Client: My target is a nitroreductase family deazaflavin-dependent oxidoreductase from a Chloroflexota bacterium: MRIWASRRRVRRRPCCSSSPMANPFAKSRLFHKLANYSGPPAFFRVLPLPRGFALLTVTGRKTGRRRRRPIRAIRDGTTLYAVAILGAQSDWLRNLRADPKAQARLGIRTRGITLREITDEAEREEAEQLYVETIVPYDYFDVPVVDWTWPSPSRIRKSHREWLERGTLVALELE

My starting minibinder is: DDPLLKLLESMVRSLKELAEAKKDKNKDISEFYTAMAQIFEEAIKAVPSVSDEERKEVEEEMEEYFRLMFEFVLQ

In silico complex, binder last:
Amino acid sequence: MRIWASRRRVRRRPCCSSSPMANPFAKSRLFHKLANYSGPPAFFRVLPLPRGFALLTVTGRKTGRRRRRPIRAIRDGTTLYAVAILGAQSDWLRNLRADPKAQARLGIRTRGITLREITDEAEREEAEQLYVETIVPYDYFDVPVVDWTWPSPSRIRKSHREWLERGTLVALELE
Amino acid sequence: DDPLLKLLESMVRSLKELAEAKKDKNKDISEFYTAMAQIFEEAIKAVPSVSDEERKEVEEEMEEYFRLMFEFVLQ
């Protein structure tokens, strides 16, 4: 996963090769193209982002340049809950920890956001439950690209639980 | 005449037909096609707000994704 996740294209073998659900993408140029994509496609720049996803714009901590990244961001009131799948090594999270004010495009509108670390355990549990139980249409596209698996509701929830277990859940407060 | 709108509408129509064809044969594939159609239906709502400057780039990218989706369906 780490090799795959860092470039989306470098994973050479699934950890379990015999599952019927694991193989439909092995021959698909569609998902190989998506797995090899390293930046937001043009339609994410100009068309509305799907429900449950945001285009995050942060300041690069080393270069000072603006960096854009689509993330899964589940909204509860004025809070977005998102997972940095690589945890503390995620570039967008490291940039936000260095400068917690950023922008997020939701649908067609760009809004200011501020990073908030989740320190209350009850909030964490409720946010994790919301993150896993919410399924949006784009999850059927995102989960196969990230986890190289065929999507079903149960597999999508499993992927999101795995992301929470290995990654870092944070809050992004909408302005 | 809006080529981006025509492309997206063709994609939605094709995906809905594929979902229906698979509905009783493979529910997971049918749900996959349904989800994809829903994504493109939302994109159709934003077509009027896409600038003329950006339309060609978006059309070319969507044509590539449509062609790859067609390949996926046929395998």
């Amino acid at each position: 996963m780490r090799i795959w996740a860092s470039r989306r294209r470098v994973r050479r073998r699934p950890c379990c090769s015999s599952s019927p659900m694991a193989n439909p993408f092995a021959k698909s140029r569609l998902f190989h193209k998506l797995a090899n994509y390293s930046g937001p496609p043009a339609f994410f720049r100009v068309l509305p982002l799907p429900r449950g996803f945001a285009l995050l714009t942060v300041t690069g901590r080393k270069t000072g340049r603006r960096r854009r990244r689509p993330i899964r961001a589940i909204r509860d009131g004025t809070t977005l809950y998102a997972v940095a799948i690589l945890g503390a090594q995620s570039d967008w999270l490291r940039n936000l920890r260095a400068d917690p004010k950023a922008q997020a495009r939701l649908g067609i509108r760009t809004r200011g956001i501020t990073l908030r670390e989740i320190t209350d355990e009850a909030e964490r549990e409720e946010a994790e439950q919301l993150y896993v139980e919410t399924i949006v249409p784009y999850d059927y596209f995102d989960v196969p690209v990230v986890d190289w698996t065929w999507p079903s509701p149960s597999r999508i929830r499993k992927s999101h639980r795995e992301w929470l277990e290995r990654g870092t859940l944070v809050a992004l407060e909408l302005e | 005449d809006d080529p981006l709108l025509k492309l997206l509408e063709s994609m939605v129509r094709s995906l809905k037909e594929l979902a229906e064809a698979k509905k009783d044969k493979n529910k997971d594939i049918s749900e996959f096609y349904t989800a994809m159609a829903q994504i493109f239906e939302e994109a159709i709502k934003a077509v009027p707000s896409v600038s003329d400057e950006e339309r060609k780039e978006v059309e070319e990218e969507m044509e590539e994704y449509f062609r790859l989706m067609f390949e996926f369906v046929l395998q």

How does it sit?

Consultant: Every structure and binding effect here is a computed prediction, not a measurement. The binder's second helix lies against the target's Pro137, Tyr138, Tyr140, Phe141 and Trp150. Its third helix runs along the target's Phe25, Leu30, Lys33, Ala42, Phe43 and Val46. The interface is largely hydrophobic, with some polar contacts from binder glutamates.

Client: What does A35Y+E64Y do?

Consultant: The modelled interface deteriorates. Binder Ala35 sits against the target's Pro137 and Tyr140, and binder Glu64 against its Lys33. Tyrosine may crowd either spot, but the mutant has no reliable placement to inspect.

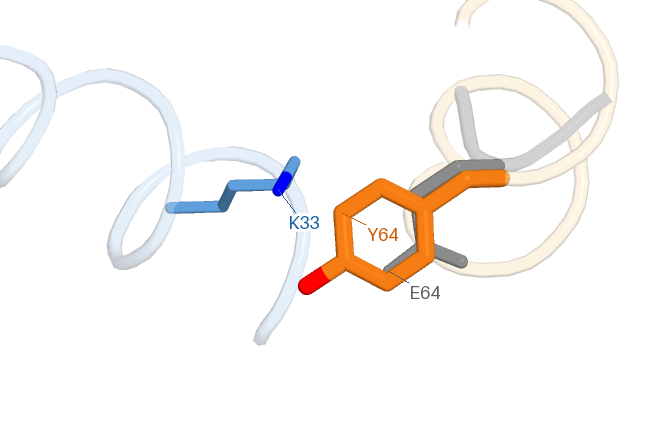
E64Y near target Lys33, overlaid on the earlier pose, with the old side chain gray, the new one orange and target residues blue. The close-ups each come from a single predicted structure, whose polar contacts are dashed; the description keeps to bonds found in a majority of the models.

Client: And E57M+E61N?

Consultant: This pair is predicted to be deleterious. Binder Glu57 forms a salt bridge with target Arg45, while Glu61 hydrogen-bonds to the target backbone at Ala42 and Phe43. Both charges go, and asparagine may be too short for those bonds, though the new pose is uncertain.

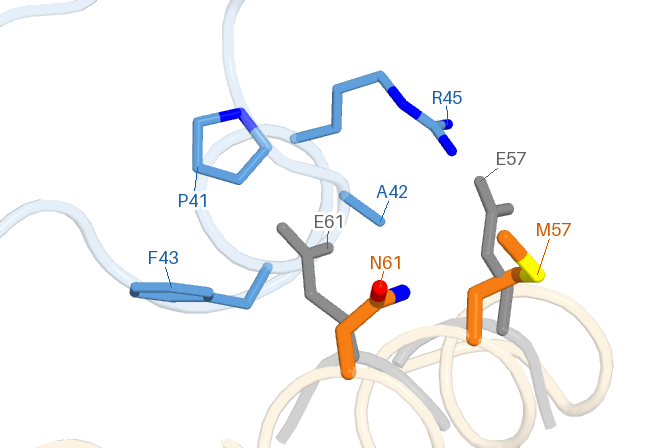
E57M and E61N overlaid on the earlier pose, near target Pro41, Ala42, Phe43 and Arg45.

Client: What about M62F+Q75F?

Consultant: It is predicted to be harmful, with no dependable pose. Binder Met62 rests on target Phe43, whereas Gln75 only grazes the target. A rigid ring may fit less well than flexible methionine.

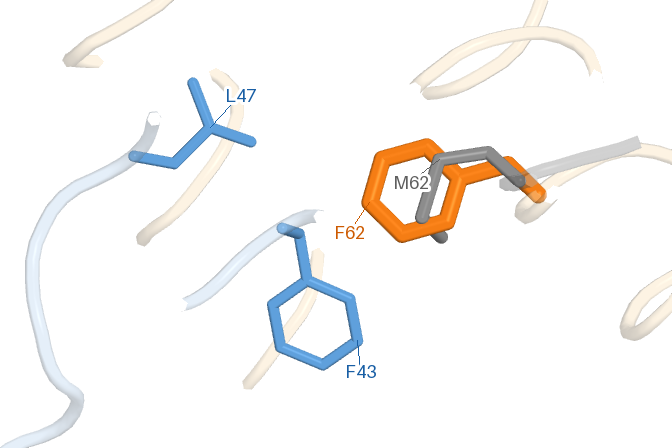
M62F beside target Phe43 and Leu47.

Client: How does A46D+E57I fare?

Consultant: The modelled interface deteriorates sharply, leaving the placement unclear. Aspartate puts a charge where binder Ala46 meets target Pro48, plausibly a poor match, and isoleucine cannot keep the salt bridge to target Arg45.

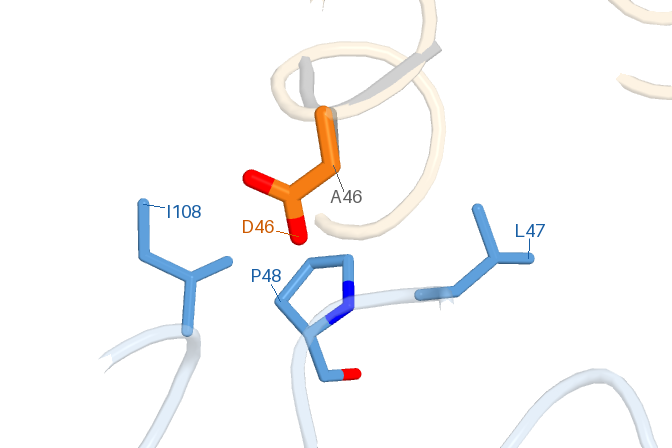
A46D overlaid on the earlier pose, near target Leu47, Pro48 and Ile108.

Client: And E61V+Y65S?

Consultant: The prediction is that it is damaging, and no clear pose emerges. Valine cannot make binder Glu61's side-chain hydrogen bonds. Serine removes the ring with which binder Tyr65 covers the target's Leu30, Lys33, Leu34 and Phe43. Either loss could matter.

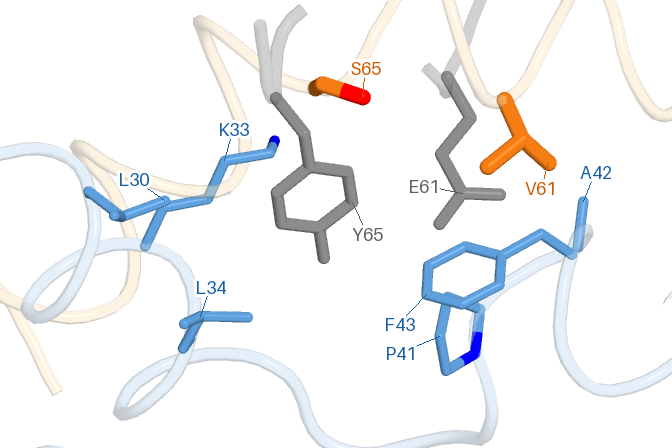
E61V and Y65S overlaid on the earlier pose, near target Leu30, Lys33, Ala42 and Phe43.

Client: What happens with E54M+E57A?

Consultant: It is predicted to be neutral, so the starting design remains the current lead. Binder Met54 touches target Val46 as the glutamate does, Ala57 loses steady contact, and binder Glu31 picks up target Pro153. The salt bridge to target Arg45 therefore looks dispensable.

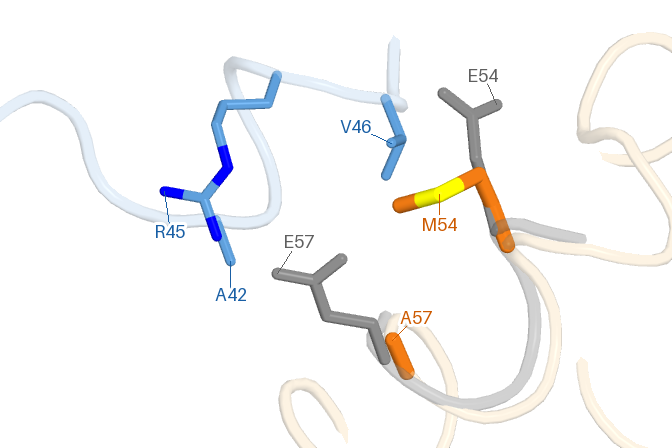
E54M and E57A near target Ala42, Arg45 and Val46.

Client: And F32W+E61Y?

Consultant: Here the modelled interface deteriorates, without a trustworthy pose. Binder Phe32 nestles among the target's Phe31, Tyr140, Trp150 and Pro151, where tryptophan may be too large. Tyrosine also replaces the carboxylate that bonds to the target backbone.

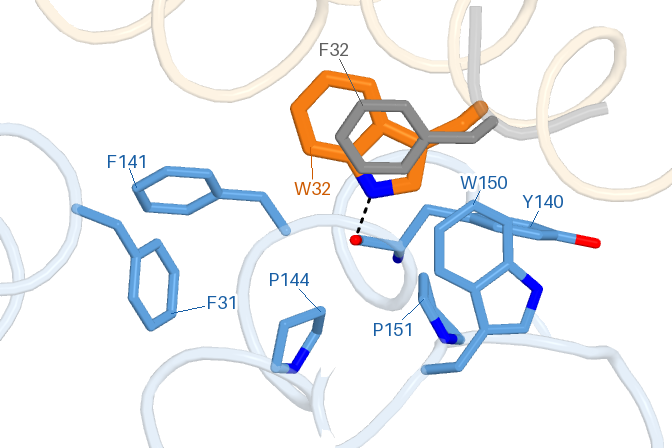
F32W among target Phe31, Tyr140, Trp150 and Pro151.

Client: What does V73F do?

Consultant: The modelled interface improves, and this mutant becomes the current lead. Neither side chain touches the target steadily, so direct contact does not explain the gain. Elsewhere, binder Phe32 trades target Trp150 for Leu30, and binder Val58 reaches target Phe43.

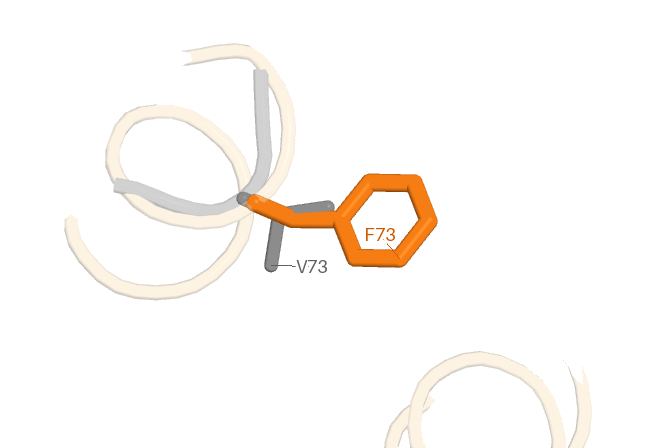
V73F, with no target residue close enough to be drawn.

Client: What about I39V+Y65F on that background?

Consultant: The pair is predicted to be advantageous, and both substitutions carry forward. The pose shifts. Binder residue 39 leaves the target's Phe44, Pro137, Tyr138 and Phe141 for Pro50. Binder residue 65 keeps target Leu30 and Phe43 but exchanges Lys33, Leu34 and Pro41 for Tyr138 and Phe141. Losing the hydroxyl may suit these aromatic surroundings, though I cannot separate the two effects.

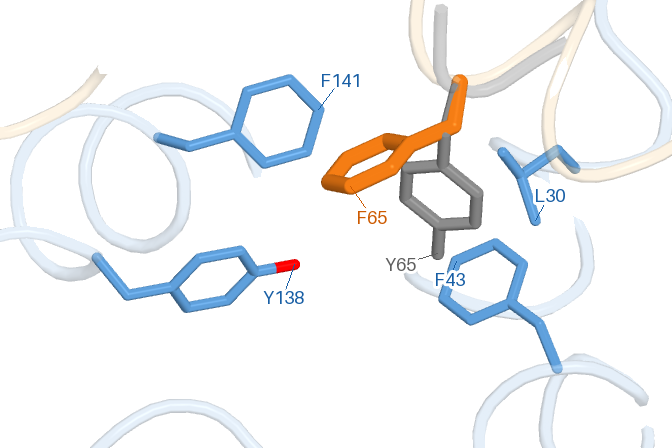
Y65F near target Leu30, Phe43, Tyr138 and Phe141, with the old binder overlaid on the new pose.

Client: And A46G+S51P?

Consultant: It is predicted to be strongly beneficial, and both join the current lead. Binder Gly46 only brushes target Leu47 and Pro48, and Pro51 makes no steady contact. However, binder Ala35 gains target Tyr140, and Met36 moves from target Tyr138 to Tyr140 and Phe141. Glycine permits unusual backbone angles and proline restricts them, so the pair may reshape the turn between the helices and seat them better.

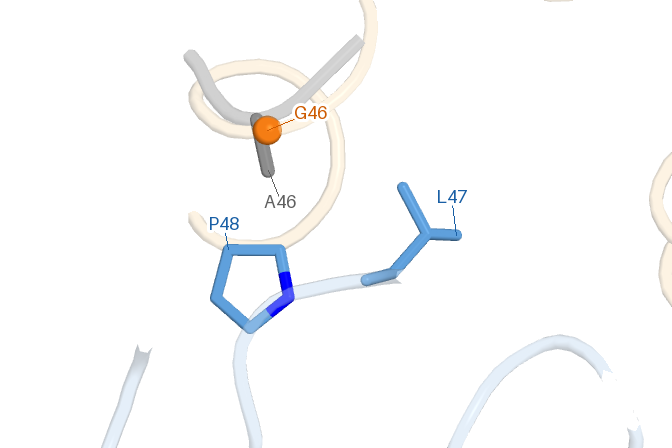
A46G near target Leu47 and Pro48, with the old binder overlaid on the new pose.

Client: How does E61V+M62Y fare?

Consultant: It is predicted to be very harmful, with no credible placement. Binder Glu61 and Met62 both contact target Phe43. Removing the hydrogen bonds while adding a bulky ring next door probably disrupts that patch.

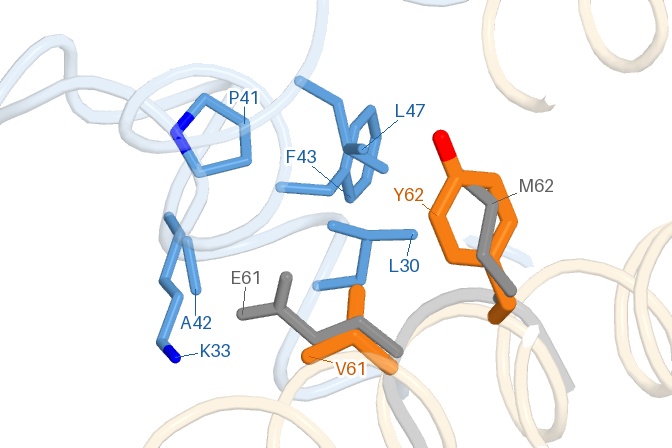
E61V and M62Y near target Pro41, Ala42, Phe43 and Leu47.

Client: What about F72W?

Consultant: This substitution is predicted to be tolerated, and the current lead stays. The binder's larger ring keeps target Phe25 and swaps Trp148 for Pro144, apparently an even trade.

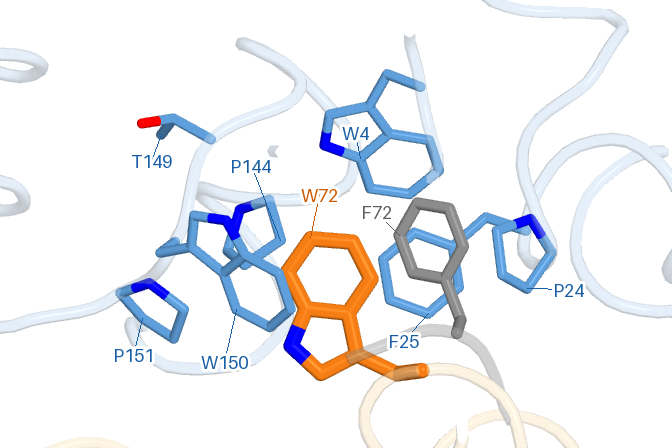
F72W near target Phe25, Pro144 and Trp150.

Client: And V39T+F72V?

Consultant: The modelled interface deteriorates. Binder residue 39, by now back against target Pro137 and Tyr138, touches Phe141 instead as threonine. Binder Val72 keeps target Phe25 but loses Trp148, and binder Met36 and Leu68 also shed contacts. A more polar residue and a smaller one probably thin the hydrophobic packing.

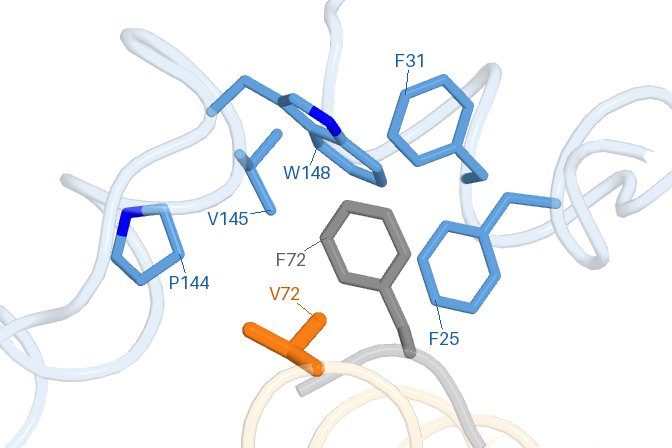
F72V near target Phe25, Pro144 and Trp148.

Client: What does V58Y+F72T do?

Consultant: It is predicted to be severely damaging, and the pose is unresolved. Binder Val58 fits against target Ala42 and Phe43, where tyrosine may lack room. Threonine offers target Phe25 and Trp148 much less nonpolar surface than phenylalanine.

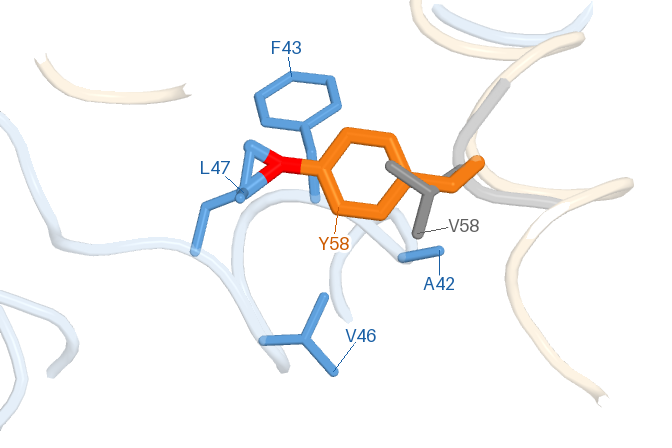
V58Y near target Ala42, Phe43, Val46 and Leu47.

Client: And I29K+F72L?

Consultant: The prediction is that it is harmless, without displacing the current lead. Binder Lys29 still lies on target Trp150, presumably through its hydrocarbon stem. Binder Leu72 contacts target Phe25 and Pro144, so a ring seems unnecessary there.

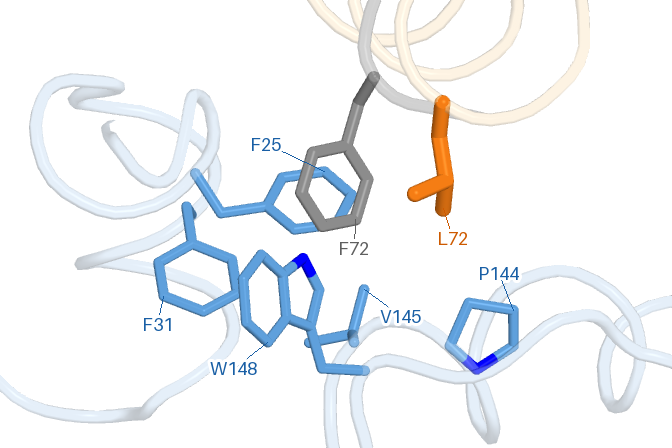
F72L near target Phe25, Pro144 and Trp148.

Client: What about E61D+L74W?

Consultant: It is predicted to be deleterious. Binder Asp61 gains salt bridges to target Arg29 and Lys33 and keeps the backbone bond to Ala42, but loses the one to Phe43. Binder residue 74 has no steady contact either way. That suggests glutamate's reach matters more than extra charge pairs, though the tryptophan could contribute.

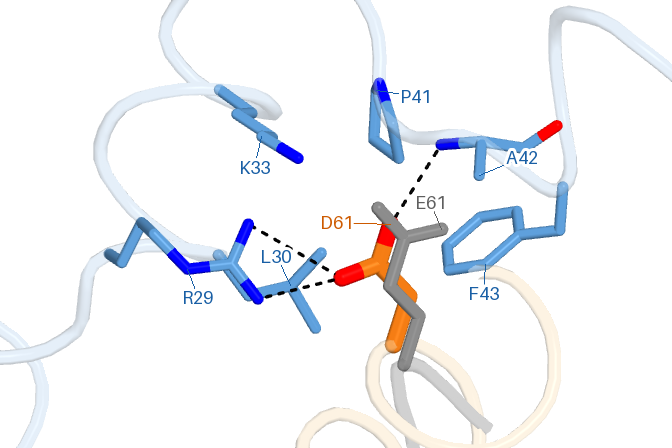
E61D near target Arg29, Lys33, Ala42 and Phe43.

Client: And E31Q+L74A?

Consultant: The modelled interface is essentially unchanged, so neither is kept. Binder Glu31 rests on target Tyr140, while glutamine only skims Tyr140 and Pro153. Binder Ala74 makes no steady contact. Both positions seem peripheral.

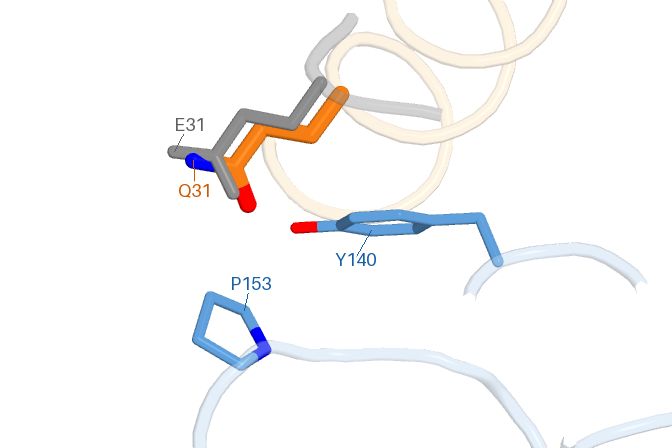
E31Q near target Tyr140 and Pro153.

Client: Which design is best overall?

Consultant: The one carrying I39V+A46G+S51P+Y65F+V73F, whose modelled interface is confident and far better than the starting one. In it, binder Phe73 does reach target Pro144 and Trp150.

Its sequence is: DDPLLKLLESMVRSLKELAEAKKDKNKDISEFYTAMAQVFEEAIKGVPSVPDEERKEVEEEMEEFFRLMFEFFLQ

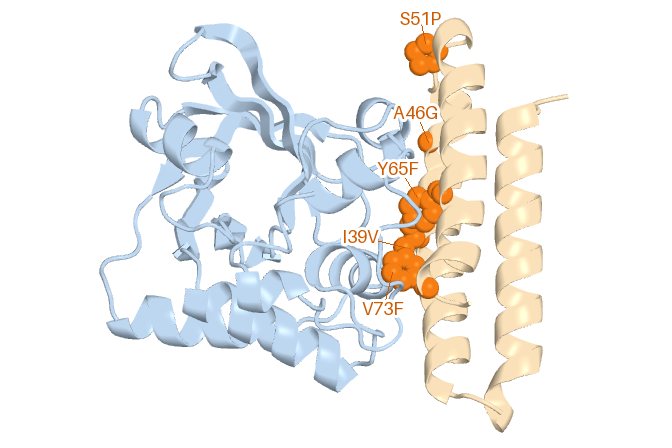
The final complex, with the target pale blue, the binder pale orange and side chains that differ from the start as orange spheres.

Client: So what does this target want from a binder?

Consultant: The predictions favor broad hydrophobic coverage. Binder Phe32, Ala35, Met36 and Val39 cover the target's Pro137 to Phe141 stretch. Binder Phe65, Leu68 and Phe73 meet target Leu30, Phe141 and Trp150, and position 72 suits phenylalanine, tryptophan or leucine against target Phe25. Around target Ala42 and Phe43, they favor binder Val58 and Met62, plus Glu61 for its backbone hydrogen bonds. Between the helices, they favor Gly46 together with Pro51.

They argue against replacing binder Glu61, bulkier rings at 32, 35, 58 or 62, aspartate at 46, threonine at 39, and small residues at 65 or 72. Those warnings come from paired substitutions, so individual blame is uncertain. Binder positions 29, 31, 54, 57 and 74 appear more forgiving.